Minibinder variants against a probable Fe(2+)-trafficking protein

The surface covered by this binder had two parts: a loop rich in phenylalanine and proline, and a helical face where hydrophobic side chains lay among polar and charged ones, bordered by a second loop. It belonged to the probable Fe(2+)-trafficking protein of Acinetobacter baumannii. All structures and effects on binding were computed with a model, not measured.

Target sequence: MSRQVFCRKYQMEMEGLDFAPFPGAKGQEFFENVSKQAWQEWLQHQTTLINEKRLNVFEPEAKKFLEEQREKFFNNDESVEKAEGWKPE

Starting binder, 87 residues: SDFYDRLSPKEKQEYVASQIFRNAFILDELDKPDFDFSPFSREANEHYRDQVRRLVELLERAGLRGKPVYRKARRVLRKLERYLRSQ

This is the structural model for those sequences.
Amino acid sequence: MSRQVFCRKYQMEMEGLDFAPFPGAKGQEFFENVSKQAWQEWLQHQTTLINEKRLNVFEPEAKKFLEEQREKFFNNDESVEKAEGWKPE
Amino acid sequence: SDFYDRLSPKEKQEYVASQIFRNAFILDELDKPDFDFSPFSREANEHYRDQVRRLVELLERAGLRGKPVYRKARRVLRKLERYLRSQ
Repeated sequence: MSRQVFCRKYQMEMEGLDFAPFPGAKGQEFFENVSKQAWQEWLQHQTTLINEKRLNVFEPEAKKFLEEQREKFFNNDESVEKAEGWKPE
Repeated sequence: SDFYDRLSPKEKQEYVASQIFRNAFILDELDKPDFDFSPFSREANEHYRDQVRRLVELLERAGLRGKPVYRKARRVLRKLERYLRSQ
């Protein structure tokens, strides 16, 4: 059985990451509290934000924006930036 | 041919940006002068080494050797390689 964590995003036991996404207290927090699936979904969402918002990789504000969006994503915050909204007819 | 080489110029630019951001936090932590590798398993440190090595190679292929992120990635890679060799 793979390592299981109680995933903060999905609120259930799920397969965890093999390693912390990065070292340090925050990386360890994700390692302990976020499933592999939720992390991969975040990485996909981050890529979409970078491309659709045309974030400048060389500006510190872009990294700060992505840090804020990452917290919202894993807290299921409704204010998380969306790549493209659905509009009902 | 390689995955990266098959990308269009726009797709290459987007892929490089995504990879820089995906590695930004790992680089920031590992580049700290007092970072201690010893609490991490060898497997974890090898994982980080391989991830940073892939970024370094990508930045070289993308012509970004003049960027601060490249210097940081190279510095971090050398720290990881030195540590792992000494174990």

Each round edited the parent, meaning the highest-scoring design up to then. A variant that scored above the parent had better predicted binding and replaced it.

In round 1, Q51R scored above the starting design and became the parent. The glutamine, on binder helix 2, had no stable contact with the target, whereas arginine hydrogen-bonded to the backbone of target P21. Its longer reach probably added an anchor on the proline-rich loop.

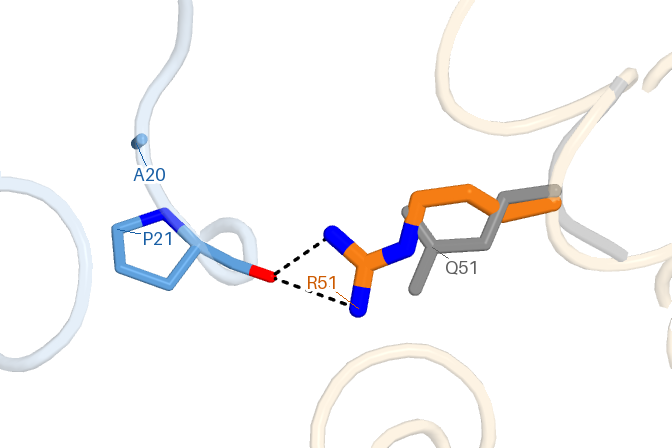
Q51R beside target A20 and P21, with the old side chain in gray, the new one in orange and target residues in blue. Only one of the repeated predictions is pictured each time, with dashes for its possible hydrogen bonds; the text follows the consensus of the predictions, so the two can differ.

Round 2 tried A17E, which scored below the parent. The alanine on helix 1 only grazed target I50 and V57. Glutamate rested against V57, and the likely cost of placing a charge on this hydrophobic patch was not offset by a new hydrogen bond from binder R22 to target T47.

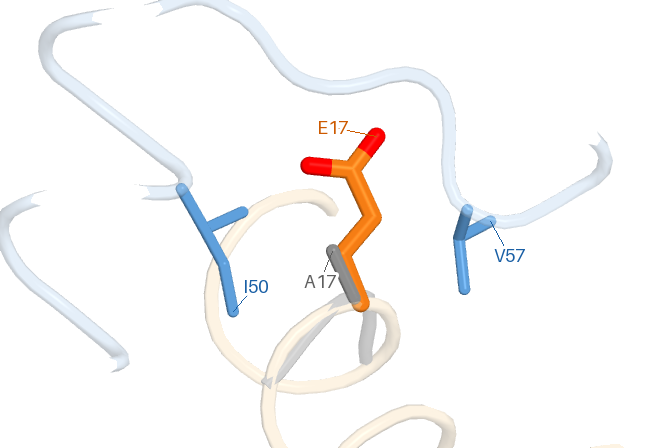
A17E beside target I50 and V57.

R22V, in round 3, scored below the parent. Both side chains at this helix 1 position touched target L43, but neighbouring contacts shifted, with binder A24 losing target K63 and binder F25 losing target R70. Valine is a poor helix former and may have altered how the helix sat.

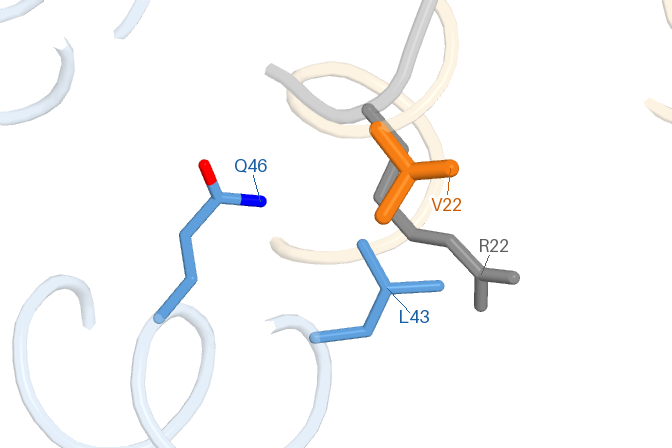
R22V with target L43 and Q46.

In round 4, A17W scored below the parent. Tryptophan spread across target L55, N56 and V57, while binder A24 lost target K63 and binder K10 approached the similarly charged target R54. The ring was perhaps too bulky to fit without displacing its surroundings.

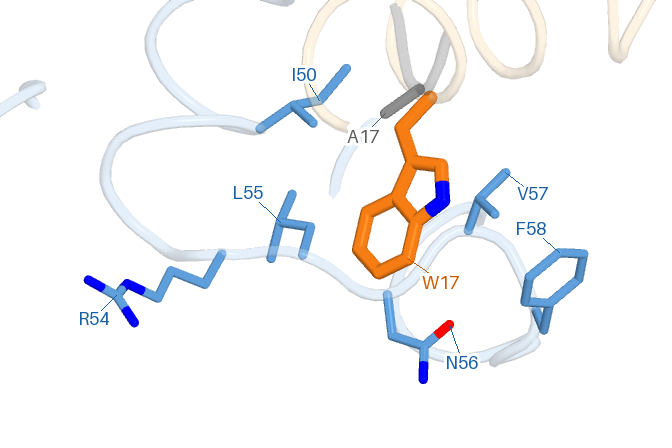
A17W near target I50, L55, N56 and V57.

Round 5 tested H47I and scored far below the parent. Isoleucine on helix 2 still touched target F19, but binder A44 no longer did, and binder R22 lost target L43. A flat histidine ring probably suited the phenylalanine better than a branched aliphatic side chain did.

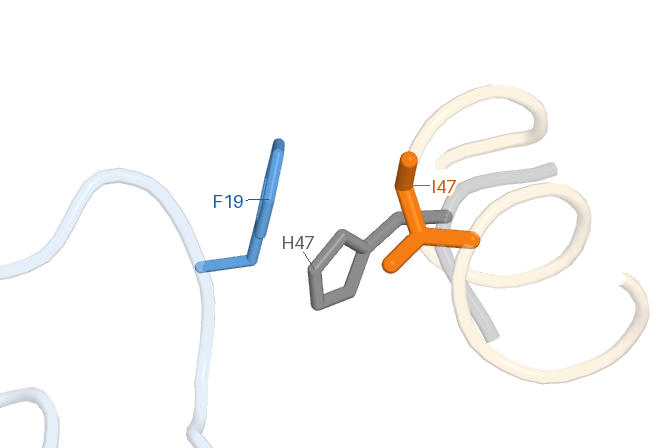
H47I beside target F19.

F25E scored above the parent in round 6 and was carried forward. The phenylalanine on helix 1 had lain against target F22, K63, E67 and R70, a largely charged patch. Glutamate kept the F22 contact and formed a salt bridge with R70, which apparently outweighed its closeness to the negative E67.

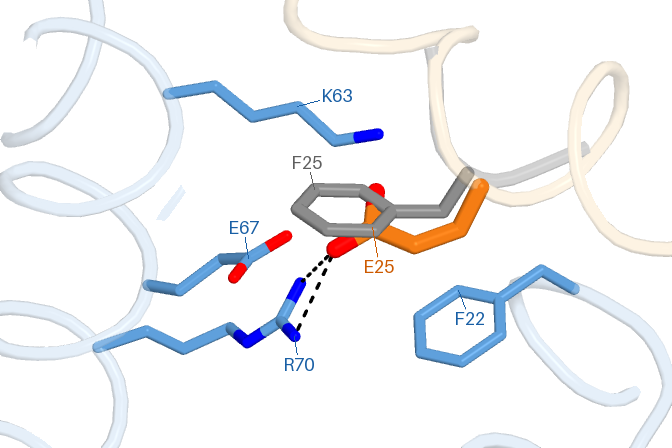
F25E among target F22, K63, E67 and R70.

Round 7 combined F21I/R22D/I26V, which scored above the parent and replaced it. All three lay on helix 1. Binder I21 kept target I50, V57 and L66, gave up A62 and K63, and gained Q46. Binder D22 exchanged arginine's contact with target L43 for a hydrogen bond to Q46, while binder V26 stayed on target F22. The hydrogen bond may have helped, but no edit was isolated.

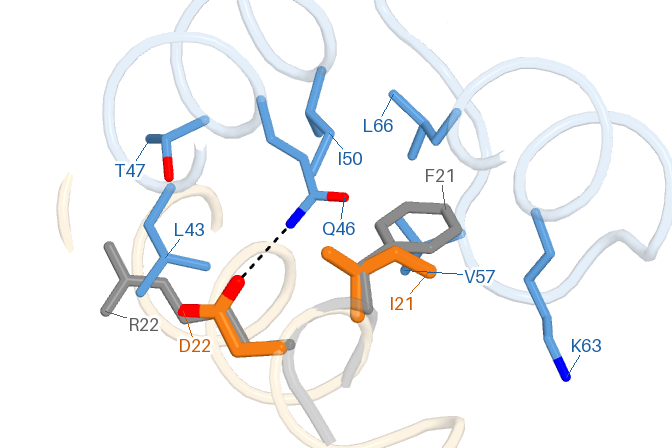
F21I and R22D with target L43, Q46, I50, V57 and L66.

With Y48H, round 8 scored below the parent. The tyrosine on helix 2 had hydrogen-bonded to the backbone of target A20 and leaned on F22 and P23. Histidine scarcely reached any of them, suggesting that it was too short for this loop. Binder E43 also lost target F19.

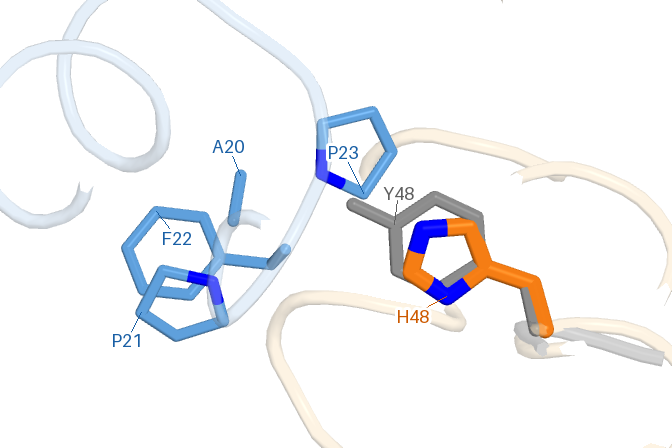
Y48H along target A20, P21, F22 and P23.

In round 9, E25D/Y48W scored about level with the parent and was not kept. Aspartate retained the salt bridge to target R70 and added one to K63. Tryptophan stayed on target P23 but lost F22 and the hydrogen bond to A20. A gain and a loss may have cancelled, or both may have been minor.

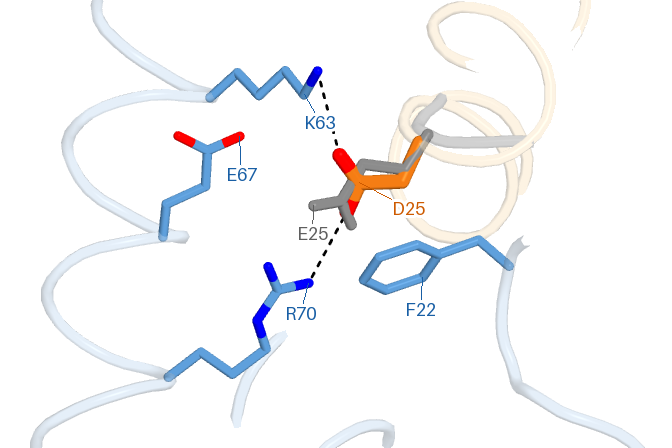
E25D among target F22, K63, E67 and R70.

E43A/Y48W, in round 10, scored about the same as the parent, which stayed. Alanine on helix 2 touched target F19 as glutamate had, so that contact seemed not to need a charge. Tryptophan again kept only target P23.

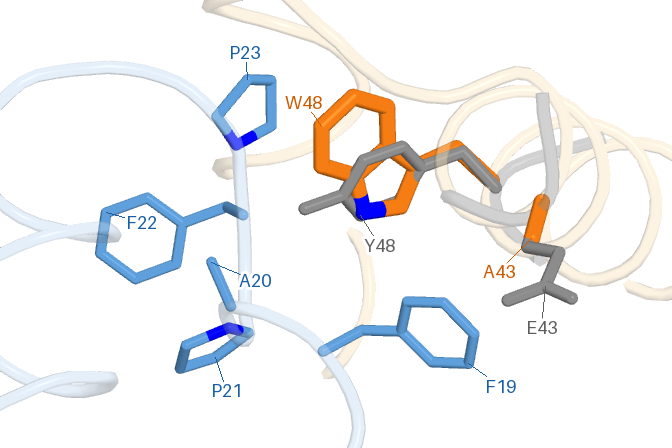
Y48W and E43A along target residues F19 to P23.

Round 11 applied H47I to the current parent and scored below it. Isoleucine again met target F19, and this time binder I21 lost target V57. A drop in two backgrounds strengthened the inference that the shape or polarity of histidine mattered, beyond simply making contact.

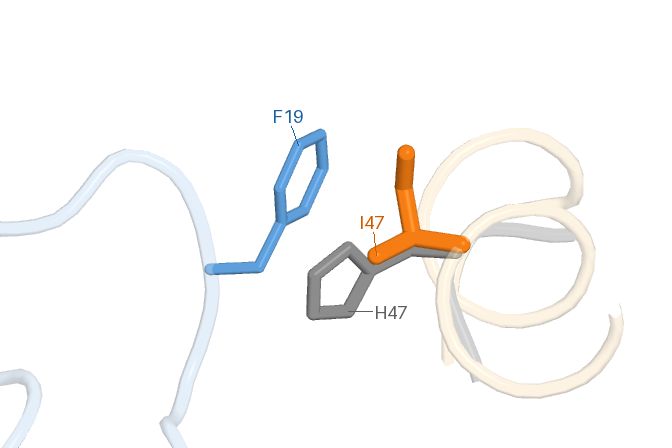
H47I next to target F19.

In round 12, I21M/E25D scored above the parent, and both edits were kept. Methionine held target I50, V57 and L66 and traded Q46 for K63, its flexible chain perhaps following the hydrophobic surface more closely. Aspartate formed salt bridges with both target K63 and R70, though it remained near E67. E25D had brought no net gain alongside Y48W, but neither edit was tested alone, so the credit stayed with the pair.

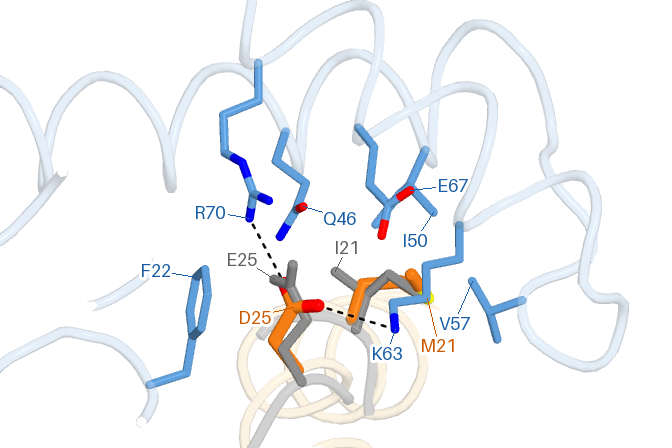
I21M and E25D with target I50, V57, K63 and R70.

K10L/V26L/Y48W scored on a par with the parent in round 13 and was set aside. Position 10 on helix 1 had no lasting target contact with either side chain, and binder L26 touched target F22 as valine had. Tryptophan lost F22 but kept target P23 and, this time, the hydrogen bond to the A20 backbone, preserving much of tyrosine's role.

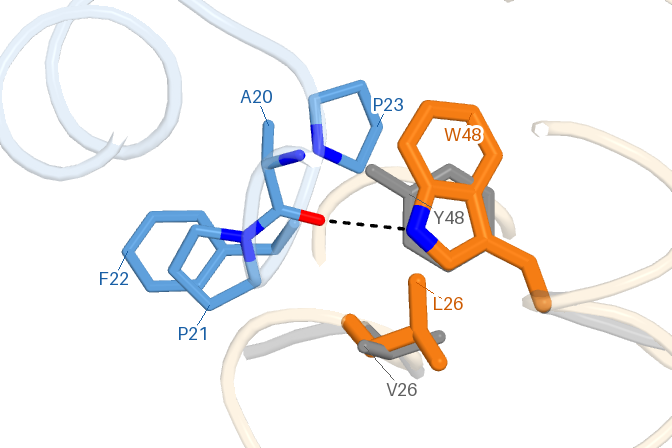
Y48W and V26L along target residues A20 to P23.

Round 14, D22V/D25L/K67E, scored below the parent. Valine lost the hydrogen bond to target Q46, and leucine kept target F22 but gave up the salt bridges to K63 and R70. The new glutamate, in a binder loop, touched target F58 as lysine had. The missing polar interactions offered a plausible explanation, although the edits could not be separated.

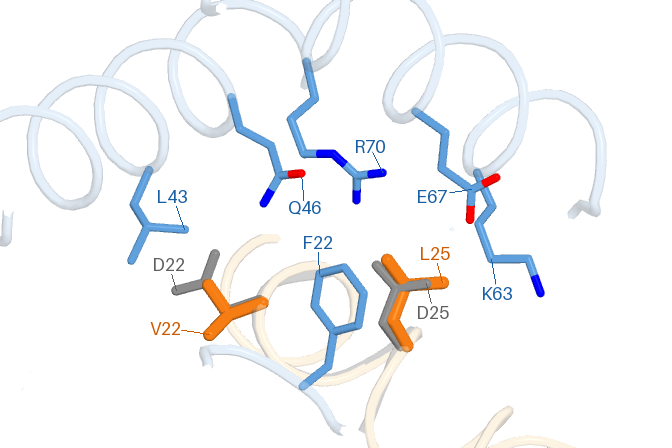
D25L and D22V with target F22, Q46, K63 and R70.

A17N/L30V left the score about unchanged in round 15, and the parent stood. Asparagine touched target V57, as alanine did in this parent, while valine on helix 1 nearly lost leucine's contact with target P23. Position 17 thus appeared to tolerate a modest, uncharged side chain, at least in this pairing.

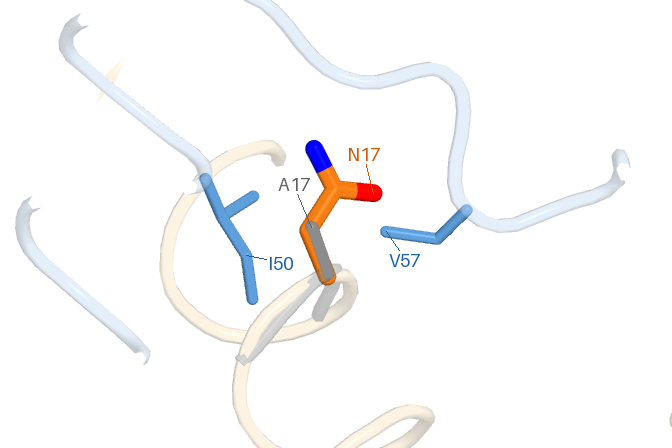
A17N beside target I50 and V57.

In round 16, D22R/V26L/K67F scored roughly level with the parent and was not adopted. Arginine returned to target L43 at the expense of the Q46 hydrogen bond, leucine reached target P23 as well as F22, and phenylalanine took over lysine's contact with target F58. Binder Y48 lost target F22 and binder L64 lost target F58, so gains and losses may have balanced.

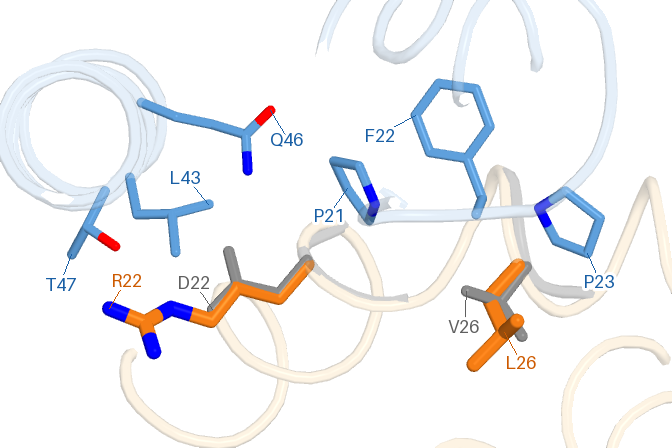
V26L and D22R with target F22, P23, L43 and Q46.

D25W, in round 17, scored about even with the parent, so aspartate stayed. Tryptophan gave up the salt bridges but covered target F22, K63, E67 and R70 and hydrogen-bonded to E67. That bond, which phenylalanine and leucine side chains cannot make, may have compensated, together with relief from repulsion by E67.

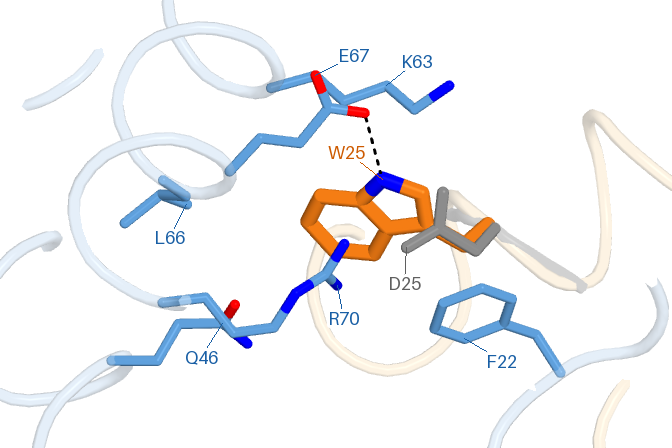
D25W among target F22, K63, E67 and R70.

Round 18 tried M21R/Y48W, which scored below the parent. Arginine still lay on target I50, V57 and L66, but brought a positive charge near R70, and binder D25 lost its salt bridge to target K63. Tryptophan lay along target A20 to P23 without the hydrogen bond. Since the other variants containing Y48W had scored level, a charge in the hydrophobic site was the likelier cause.

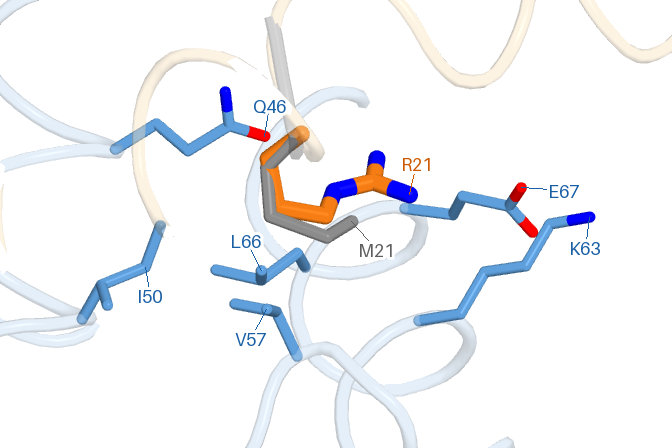
M21R with target I50, V57, K63 and L66.

In round 19, E14H/M21N scored far below the parent. Histidine on helix 1 touched target N51 as glutamate had. Asparagine kept target I50 and hydrogen-bonded to Q46, but no longer reached V57, K63 or L66. Lost hydrophobic packing probably outweighed the new bond, though a contribution from E14H could not be excluded.

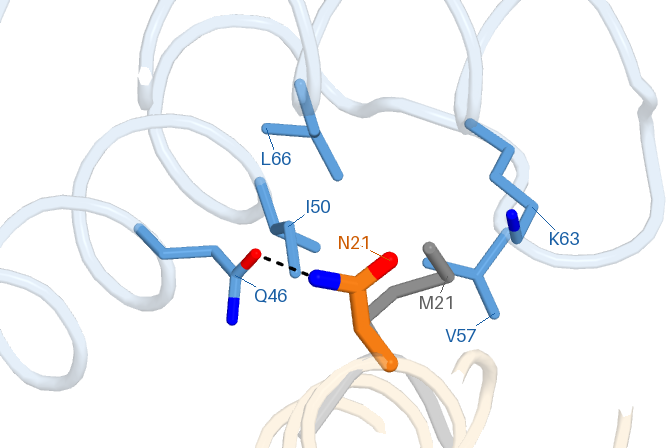
M21N with target Q46, I50, V57 and L66.

The best design overall came from round 12. It carried F21M/R22D/F25D/I26V/Q51R, scored far above the start and had a confidently predicted interface.

Final sequence: SDFYDRLSPKEKQEYVASQIMDNADVLDELDKPDFDFSPFSREANEHYRDRVRRLVELLERAGLRGKPVYRKARRVLRKLERYLRSQ

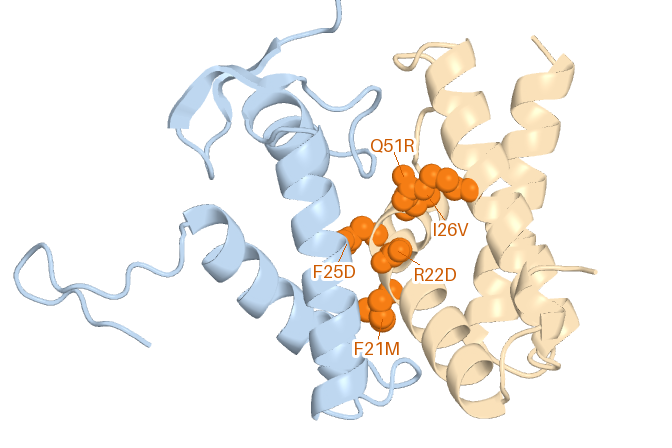
The whole final complex, with the target in pale blue, the binder in pale orange and side chains that differ from the start as orange spheres.

On binder helix 1, the predictions favored a hydrophobic side chain at position 21, methionine in the best design, against target I50, V57 and L66. At binder position 25 they favored a residue that touched target F22 and also made a polar interaction, either an acid paired with target R70, and with K63 in the case of aspartate, or tryptophan bonded to target E67. Binder position 22 accepted aspartate or arginine, and position 17 suited a small, uncharged residue.

On binder helix 2, the predictions favored H47 against target F19, a large aromatic residue at position 48 over target P23, and R51 reaching the backbone of target P21. They disfavored glutamate or tryptophan at binder position 17, valine at 22, isoleucine at 47 and histidine at 48. On the weaker evidence of combined edits, they also argued against a charged or short polar residue at 21, and against removing the polar interactions at 22 and 25 together.